# Designing a nanobody against a TonB C-terminal domain-containing protein

Our target was a TonB C-terminal domain-containing protein from Noviherbaspirillum.

Target sequence: MLSALAAFPAFAVDPDSFRERVLLARDAQDDEQFHSYTEQMAREAGQHFAHTMRKCWTQSQRDPKPFVLVADIGADGRPHDVAVKPAHGAARCFASGFAAVRYLPPPEYPDRDGFPVMVRIGGHK

Starting nanobody, numbered sequentially along the chain: QVQLVESGGGLVQAGGSLRLSCAASGFKYPIRVMYWYRQAPGKEREWVAAIAASNDYTEYADSVKGRFTISRDNAKNTVYLQMNSLKPEDTAVYYCYVYLRREYWGQGTQVTVSA

Co-folded model of the target and the binder:
Amino acid sequence: MLSALAAFPAFAVDPDSFRERVLLARDAQDDEQFHSYTEQMAREAGQHFAHTMRKCWTQSQRDPKPFVLVADIGADGRPHDVAVKPAHGAARCFASGFAAVRYLPPPEYPDRDGFPVMVRIGGHK
Amino acid sequence: QVQLVESGGGLVQAGGSLRLSCAASGFKYPIRVMYWYRQAPGKEREWVAAIAASNDYTEYADSVKGRFTISRDNAKNTVYLQMNSLKPEDTAVYYCYVYLRREYWGQGTQVTVSA
């Protein structure tokens, strides 16, 4: 399992911390310097999110559990590092729809490759 | 180049208090989201507290709620952990942590609480 040990220190470049990504994205959403972007992004993406959820929910008949998606939006508007938790079927379906669209290009987020975003999808509680 | 430096650890009797600091340097902009973690001997590193700049957000692990307070000084790019009513169970190395491009950890500061 330890391929590329000498060539690529896995600890240094690939942290996988869902909770930290959620908080970072939430802070960015509430940050005044990004307000115009986050407001416009939410407005422009909202119909796509609603449509995607409608498609994904038609297969998930049980009380769909709420989930959170995190992603980074690249400078070109393309999402990357998309993850969902919990990763049930509807959440993975939504992640695929989220990943398929180019979004409003974000401003630079300091010290990070991409602008951190989160989407909280609460089905019915 | 990026550096997180903790200070303020030490030895204290149960019921006492300590204040930890974490100074961040080498980042392009002031840190907005920061965490404290701790690791006791023989145990996994565990989350203690988080602070975010927006909405004065703070969050605490159940084991420290009401006893620990996290705060920040944006001008100094420094975050603090005020630890009151310390218990022997709080004995650990305390780390500050930032997640941006990758995980950034401080080197840690030892807190020892004697019975």
């Amino acid at each position: 399992m330890l391929s590329a040990l000498a060539a690529f220190p896995a600890f240094a470049v690939d942290p996988d911390s869902f909770r930290e990504r959620v908080l970072l994205a939430r802070d960015a959403q509430d940050d005044e310097q990004f307000h115009s972007y986050t407001e416009q992004m939410a407005r422009e993406a909202g119909q796509h999110f609603a449509h995607t959820m409608r498609k994904c929910w038609t297969q998930s008949q049980r009380d769909p559990k709420p989930f959170v998606l995190v992603a980074d939006i690249g400078a070109d508007g393309r999402p990357h590092d998309v993850a969902v938790k919990p990763a049930h079927g509807a959440a993975r379906c939504f992640a695929s729809g989220f990943a398929a669209v180019r979004y409003l290009p974000p401003p630079e987020y300091p010290d990070r490759d991409g602008f951190p975003v989160m989407v909280r999808i609460g089905g019915h509680k | 180049q990026v550096q997180l430096v903790e200070s303020g650890g030490g030895l204290v009797q149960a019921g006492g208090s300590l204040r930890l600091s974490c100074a961040a340097s080498g980042f392009k902009y002031p840190i907005r989201v920061m965490y404290w973690y701790r690791q006791a001997p023989g145990k996994e590193r565990e989350w203690v507290a988080a602070i975010a700049a927006s909405n004065d957000y703070t969050e605490y692990a159940d084991s420290v709620k009401g006893r620990f307070t996290i705060s920040r000084d944006n001008a100094k790019n420094t975050v603090y952990l005020q630890m009151n009513s310390l218990k022997p169970e709080d004995t650990a190395v305390y780390y500050c942590y930032v997640y941006l491009r990758r995980e950034y950890w401080g080197q840690g500061t030892q807190v020892t609480v004697s019975a």

Every structure and binding effect here was predicted computationally, and none is an experimental finding.

## 1. Ala50 to Val, Ala53 to Pro, Tyr99 to Ile

Computed against the starting design, this mutant was strongly negative for binding. Originally, binder Ala50 grazed target Leu23, the Ala53 backbone hydrogen-bonded to target Asp27, and Tyr99 lay against target Pro15, Glu20 and Arg21. Proline cannot donate a backbone hydrogen bond, but with no reliable structure, we could not single out a cause.

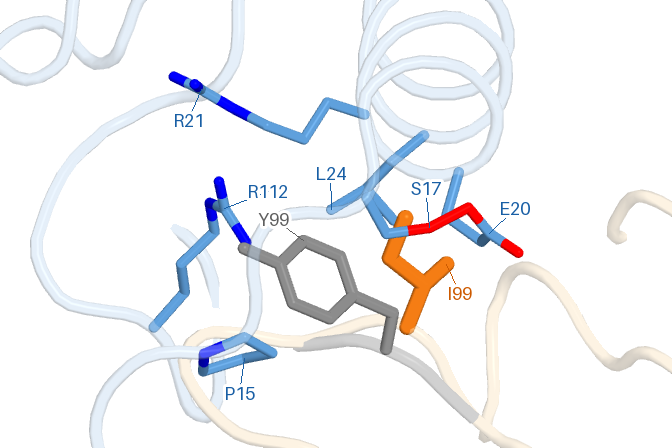
Tyr99 to Ile, overlaid on the earlier pose, with the old side chain gray, the new orange, and target residues including Pro15, Glu20 and Arg21 blue. Here and below, any dashes link polar atoms that lie close in one sampled model; the text counts only contacts that most of the models share.

## 2. Asn55 to Ser

If serine replaced Asn55, the prediction went, the nanobody would bind worse. Both residues hydrogen-bonded to target Asp30. The cost may have arisen elsewhere, as binder Lys28 lost its salt bridge to target Glu108.

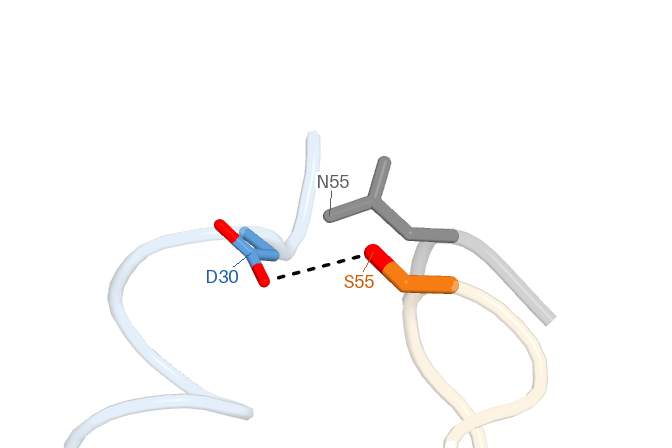
Asn55 to Ser beside target Asp30.

## 3. Ala50 to Val

When Val50 was introduced alone, the predicted complex was much weaker. Alanine had only brushed target Leu23, and the mutant could not be placed reliably. Perhaps there was no room for a branched side chain.

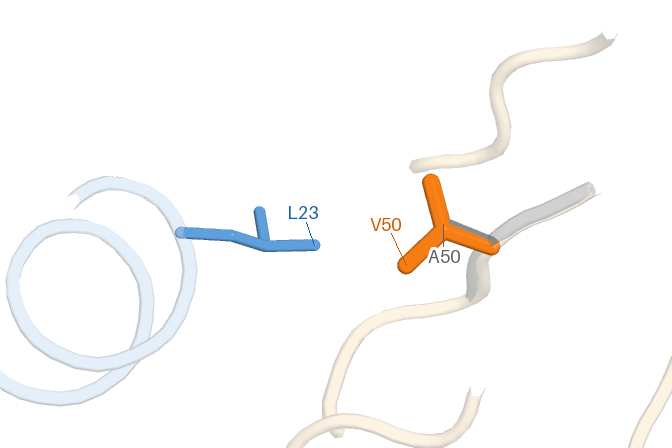
Ala50 to Val, overlaid on the earlier pose near target Leu23.

## 4. Tyr29 to Arg, Tyr57 to Glu, Arg101 to Asp

This mutant's modelled grip was far looser. The tyrosines had covered target Pro110, Leu23 and Arg26, while Arg101 paired with target Asp113. No trustworthy structure emerged, though aspartate beside that acidic loop could have been repelled.

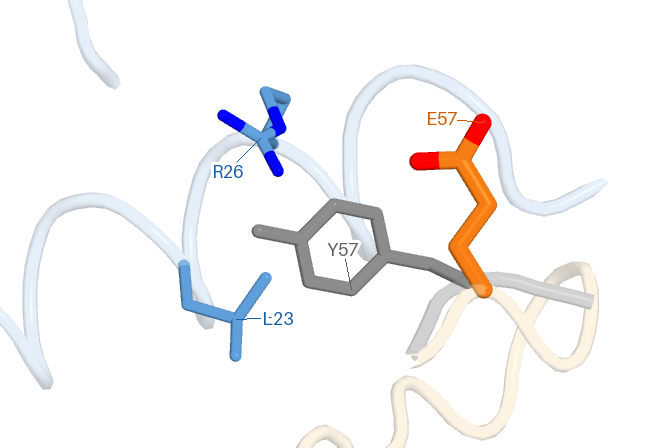
Tyr57 to Glu, overlaid on the earlier pose near target Leu23 and Arg26.

## 5. Ala52 to Thr

With threonine here, predicted binding moved sharply upward. Alanine had touched target Leu23 and Asp27; threonine rested on Asp27, while binder Arg32 and Tyr99 gained contact with target Leu24. A small, branched side chain may have seated the nanobody better on the helix. We carried Thr52 forward.

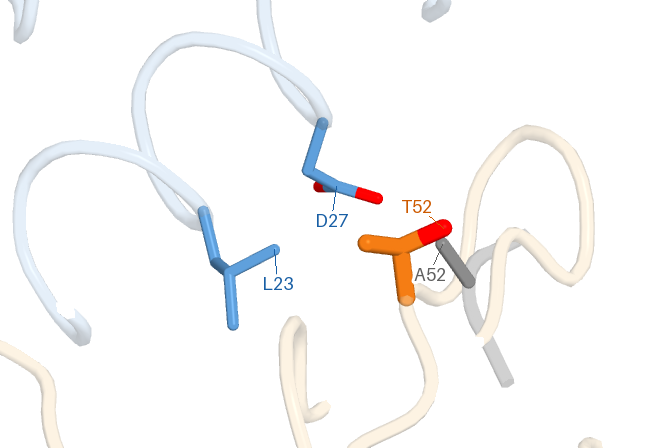
Ala52 to Thr beside target Leu23 and Asp27.

## 6. Ala53 to Lys, Ser54 to Ala, Tyr99 to Asn

This mutant was predicted to outperform the best design so far. Binder positions 53 and 54 kept their backbone hydrogen bonds to target Asp27, although serine's side-chain bonds disappeared. Asn99 traded tyrosine's broad contact for a hydrogen bond to target Glu20, which also bonded to binder Tyr97 in place of Tyr37. That rearrangement may have helped, but no mutation was isolated. All three were carried forward.

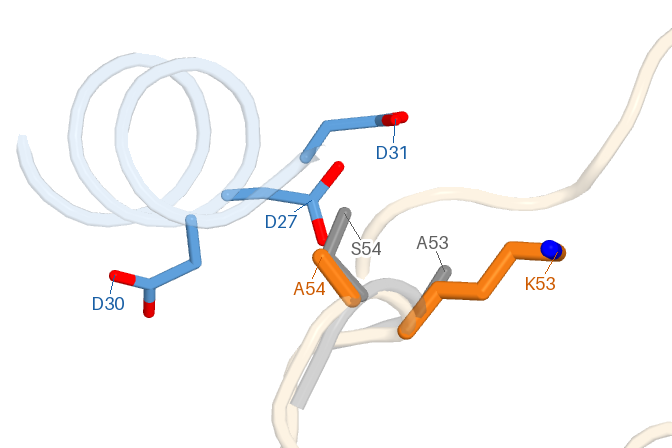
Ser54 to Ala and Ala53 to Lys beside target Asp27, Asp30 and Asp31.

## 7. Asn55 to Ser

Computed against our updated design, Ser55 was flat for binding. Asparagine now merely touched target Asp30; serine added a hydrogen bond, while binder Ala54 eased away from target Asp27. The same mutation had hurt earlier, so its surroundings evidently mattered.

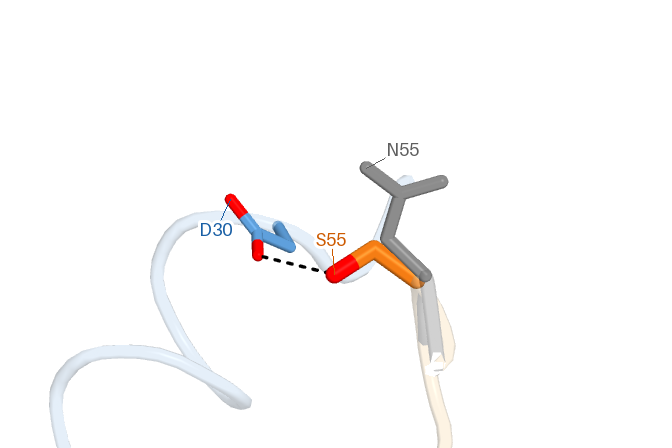
Asn55 to Ser beside target Asp30, with the old binder overlaid on the new pose.

## 8. Tyr29 to Phe, Tyr35 to Ile, Tyr57 to Asn

If these tyrosines were replaced together, the nanobody was expected to bind far worse. Phe29 preserved contact with target Pro110 and Asp111, but binder positions 35 and 57 both lost target Leu23. Uncovering that leucine plausibly outweighed new polar contacts with target Asp30 and Arg26.

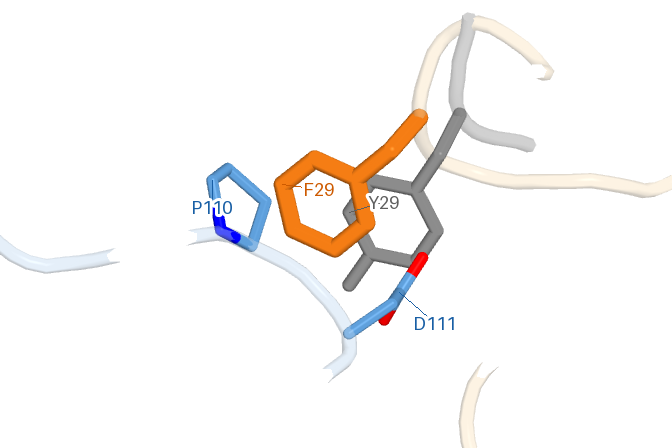
Tyr29 to Phe beside target Pro110 and Asp111.

## 9. Tyr35 to Arg, Glu59 to Lys, Tyr97 to Leu

When these mutations went in, the modelled complex was much weaker. Binder Tyr35 and Glu59 had flanked target Leu23, and Tyr97 had hydrogen-bonded to target Glu20, which leucine's side chain cannot do. The mutant's own contacts remained uncertain.

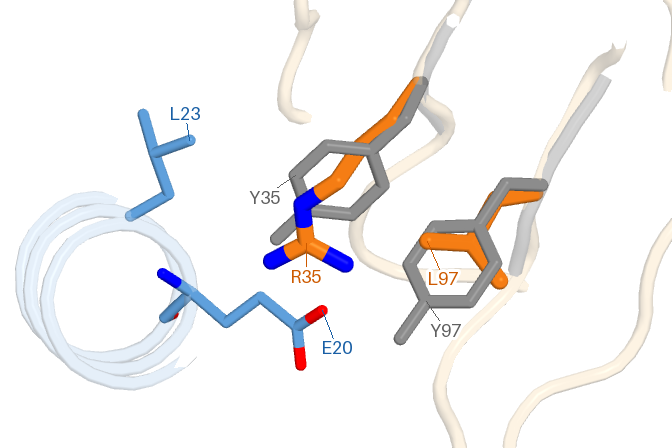
Tyr35 to Arg and Tyr97 to Leu, overlaid on the earlier pose near target Glu20 and Leu23.

## 10. Leu100 to Ile

The Ile100 mutant's predicted grip was essentially no tighter or looser. Isoleucine leaned on target Asp111, which leucine had only skimmed, but binder Arg101 lost its salt bridge there. The effects may have cancelled, and Leu100 stayed.

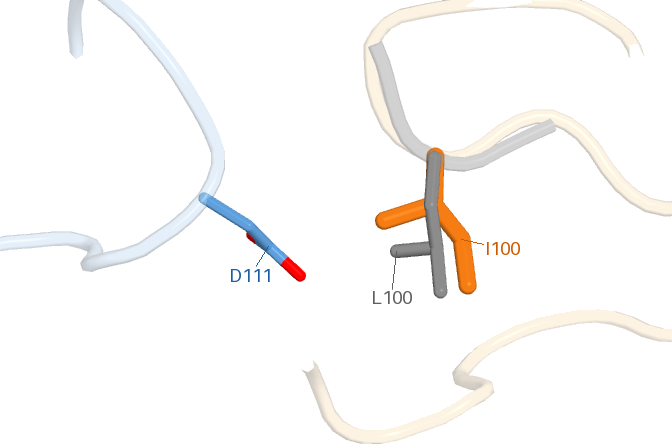
Leu100 to Ile beside target Asp111.

## 11. Tyr29 to Val, Tyr97 to Asn, Arg101 to Ser

Here, computed binding moved in no clear direction. Val29 lost target Pro110, Asn97 lost target Glu20, and Ser101 swapped a salt bridge with target Asp111 for a backbone hydrogen bond. Those contacts seemed dispensable, although binder Asn99 may have compensated by settling against target Glu20.

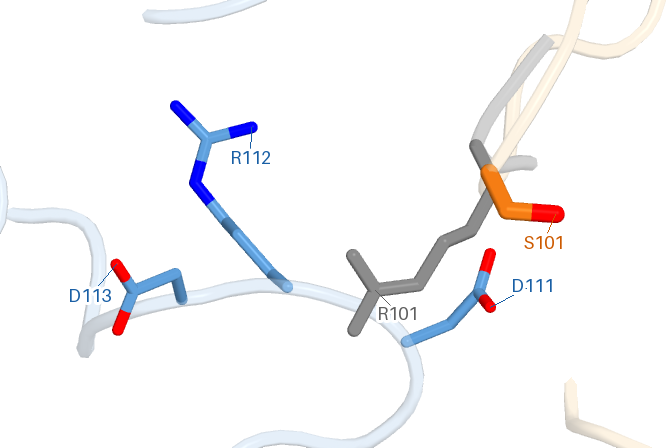
Arg101 to Ser beside target Asp111, Arg112 and Asp113.

## 12. Thr52 to Asn

In the predictions, Asn52 greatly underperformed the best design so far. Like threonine, it touched target Asp27, while binder Asn55 lost target Asp30. These contacts hardly explained such a drop; threonine's compact shape may have mattered.

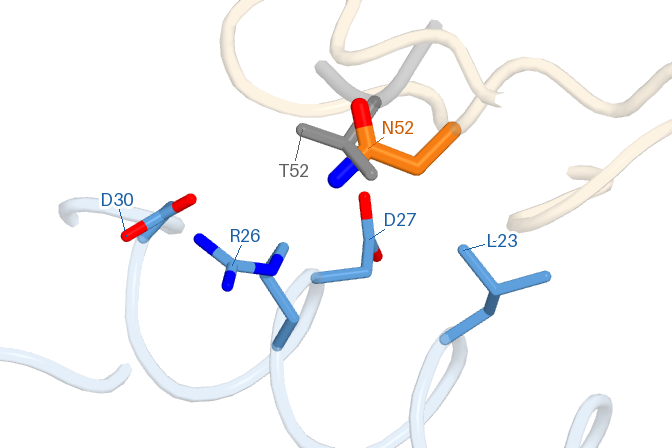
Thr52 to Asn beside target Leu23, Arg26, Asp27 and Asp30.

## 13. Arg32 to Glu, Ala54 to Leu, Asn99 to Tyr

The computed effect was strongly negative for binding. Binder Arg32 had formed salt bridges with target Asp27 and Asp31, Ala54 had nestled against both, and Asn99 had bonded to target Glu20. Repulsion and crowding were plausible, but we had no dependable structure to check.

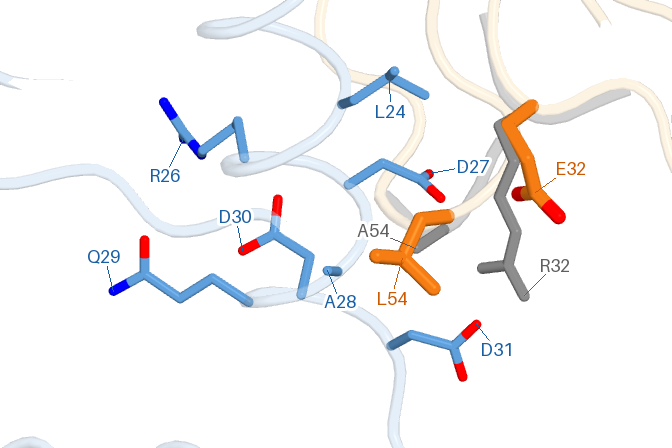
Ala54 to Leu and Arg32 to Glu, overlaid on the earlier pose near target Asp27, Asp30 and Asp31.

## 14. Asn99 to His

If histidine replaced Asn99, the nanobody was expected to bind about equally well. Histidine retained the hydrogen bond to target Glu20 and added packing without apparent benefit, so Asn99 stayed.

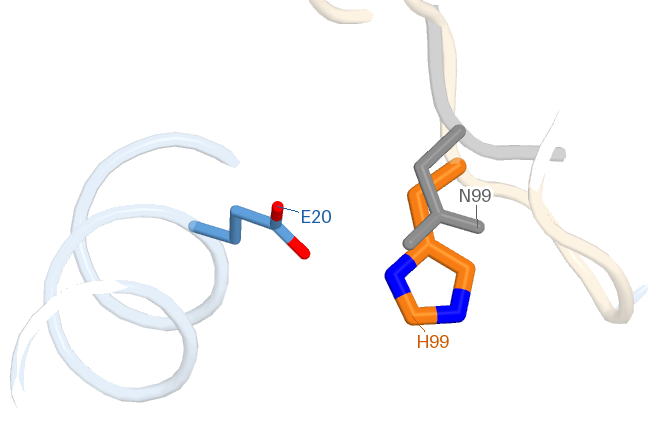
Asn99 to His beside target Glu20.

## 15. Tyr29 to Lys, Thr52 to Tyr, Lys53 to Met

When these three were introduced, the predicted complex was far weaker. Binder Tyr29 had touched target Pro110 and Asp111, while Thr52 and Lys53 met target Asp27. The mutant found no convincing placement; a bulky ring at position 52 was one possible cause.

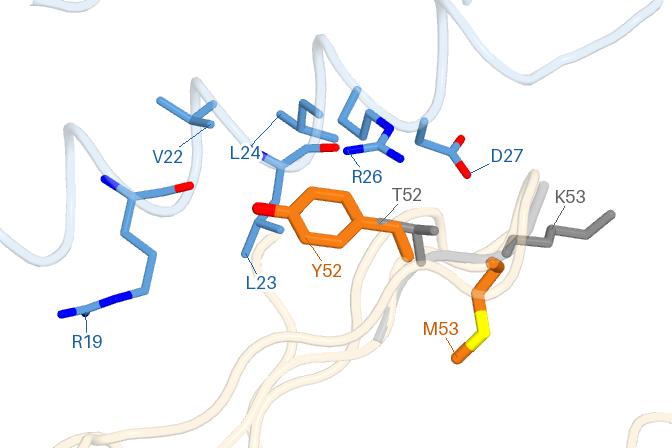
Thr52 to Tyr and Lys53 to Met, overlaid on the earlier pose near target Leu23, Arg26 and Asp27.

## 16. Tyr29 to Asn, Arg32 to Lys, Asn55 to Asp

This mutant's computed grip was about unchanged. Lys32 kept the salt bridge to target Asp31 but lost the one to Asp27, and Asp55 brought a like charge near target Asp30. A new hydrogen bond from Asn29 to target Asp111 may have offset those costs.

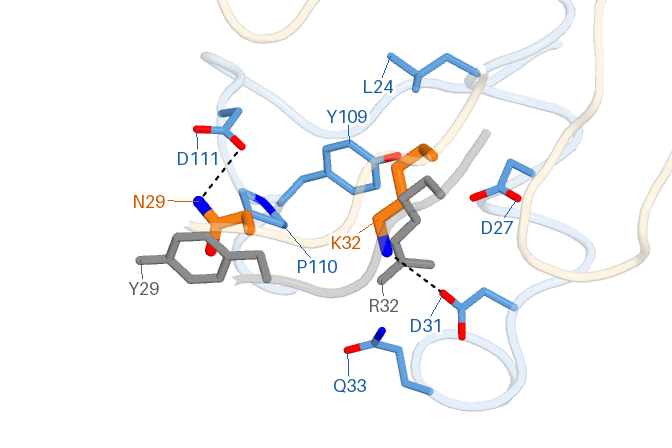
Arg32 to Lys and Tyr29 to Asn beside target Asp27, Asp31 and Asp111.

## 17. Tyr29 to Arg, Tyr57 to Phe, Arg101 to Ser

In short, predicted binding went neither up nor down. The salt bridge to target Asp111 passed from binder position 101 to 29. Phe57 still lay against target Leu23 and Arg26, suggesting that the ring sufficed without its hydroxyl.

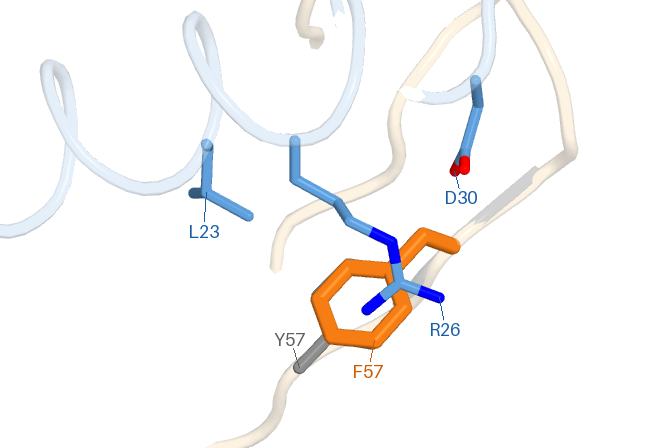
Tyr57 to Phe beside target Leu23, Arg26 and Asp30.

## 18. Tyr29 to Val

Assessed alone, Val29 was predicted to perform like the best design so far. It maintained tyrosine's contacts with target Pro110 and Asp111, so an aromatic ring seemed unnecessary here. Tyr29 stayed.

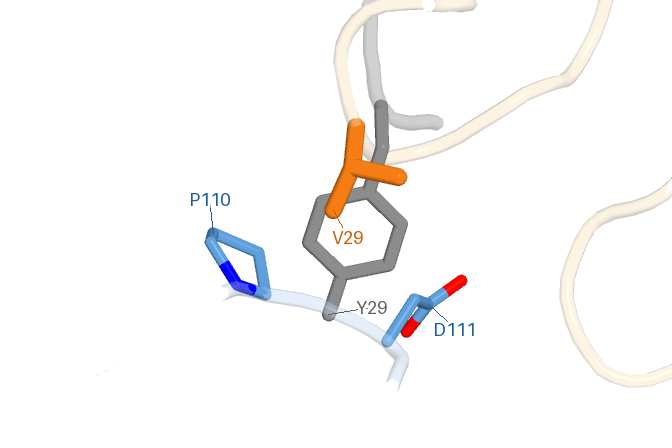
Tyr29 to Val beside target Pro110 and Asp111.

## 19. Val33 to Tyr, Ala50 to Gly, Arg101 to Ile

Computed against the best design so far, this mutant was strongly negative for binding. Binder Val33 had rested on target Leu23 and Leu24, Ala50 had grazed that first leucine, and Arg101 had paired with target Asp111. Tyrosine may have crowded the leucines, or glycine loosened the nanobody, but the structure was too uncertain to tell.

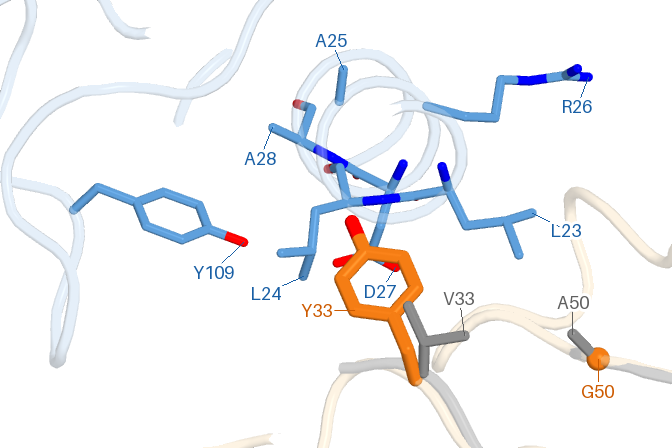
Val33 to Tyr and Ala50 to Gly, overlaid on the earlier pose near target Leu23, Leu24 and Asp27.

## What the predictions favored

The best design overall was mutant 6, combining Ala52 to Thr, Ala53 to Lys, Ser54 to Ala and Tyr99 to Asn. It was predicted to bind far better than the starting nanobody.

Final sequence: QVQLVESGGGLVQAGGSLRLSCAASGFKYPIRVMYWYRQAPGKEREWVAAITKANDYTEYADSVKGRFTISRDNAKNTVYLQMNSLKPEDTAVYYCYVNLRREYWGQGTQVTVSA

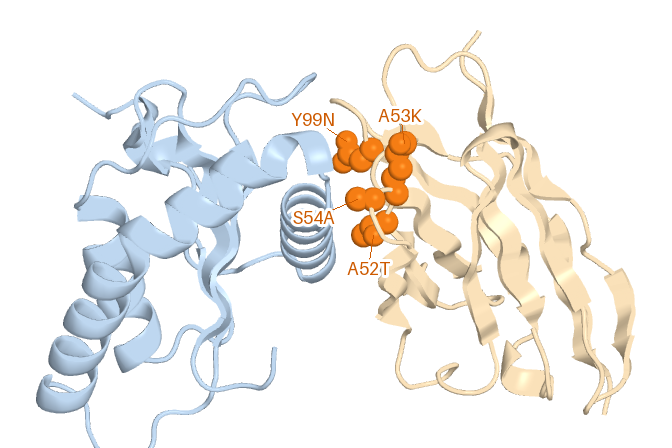
The final complex, with the target pale blue, the binder pale orange and the mutated side chains as orange spheres.

So what did this target want? At its acidic patch of Asp27, Asp30 and Asp31, the predictions favored threonine at binder position 52, the clearest single gain. They also suggested a positive charge at 32, a small residue at 54, and backbone hydrogen bonds from 53 and 54.

Around target Leu23 and Leu24, the favored binders kept compact Val33 and Ala50, with aromatic rings at 35 and 57. Target Glu20 suited a hydrogen-bond donor, asparagine or histidine, at binder position 99. Binder positions 29, 100 and 101, facing the target's loop, were more forgiving.

The predictions argued directly against valine at binder position 50 and asparagine at 52. More tentatively, since these came in combinations, they discouraged a negative charge at 32, proline at 53, bulk at 33, 52 or 54, and removing the rings that covered target Leu23.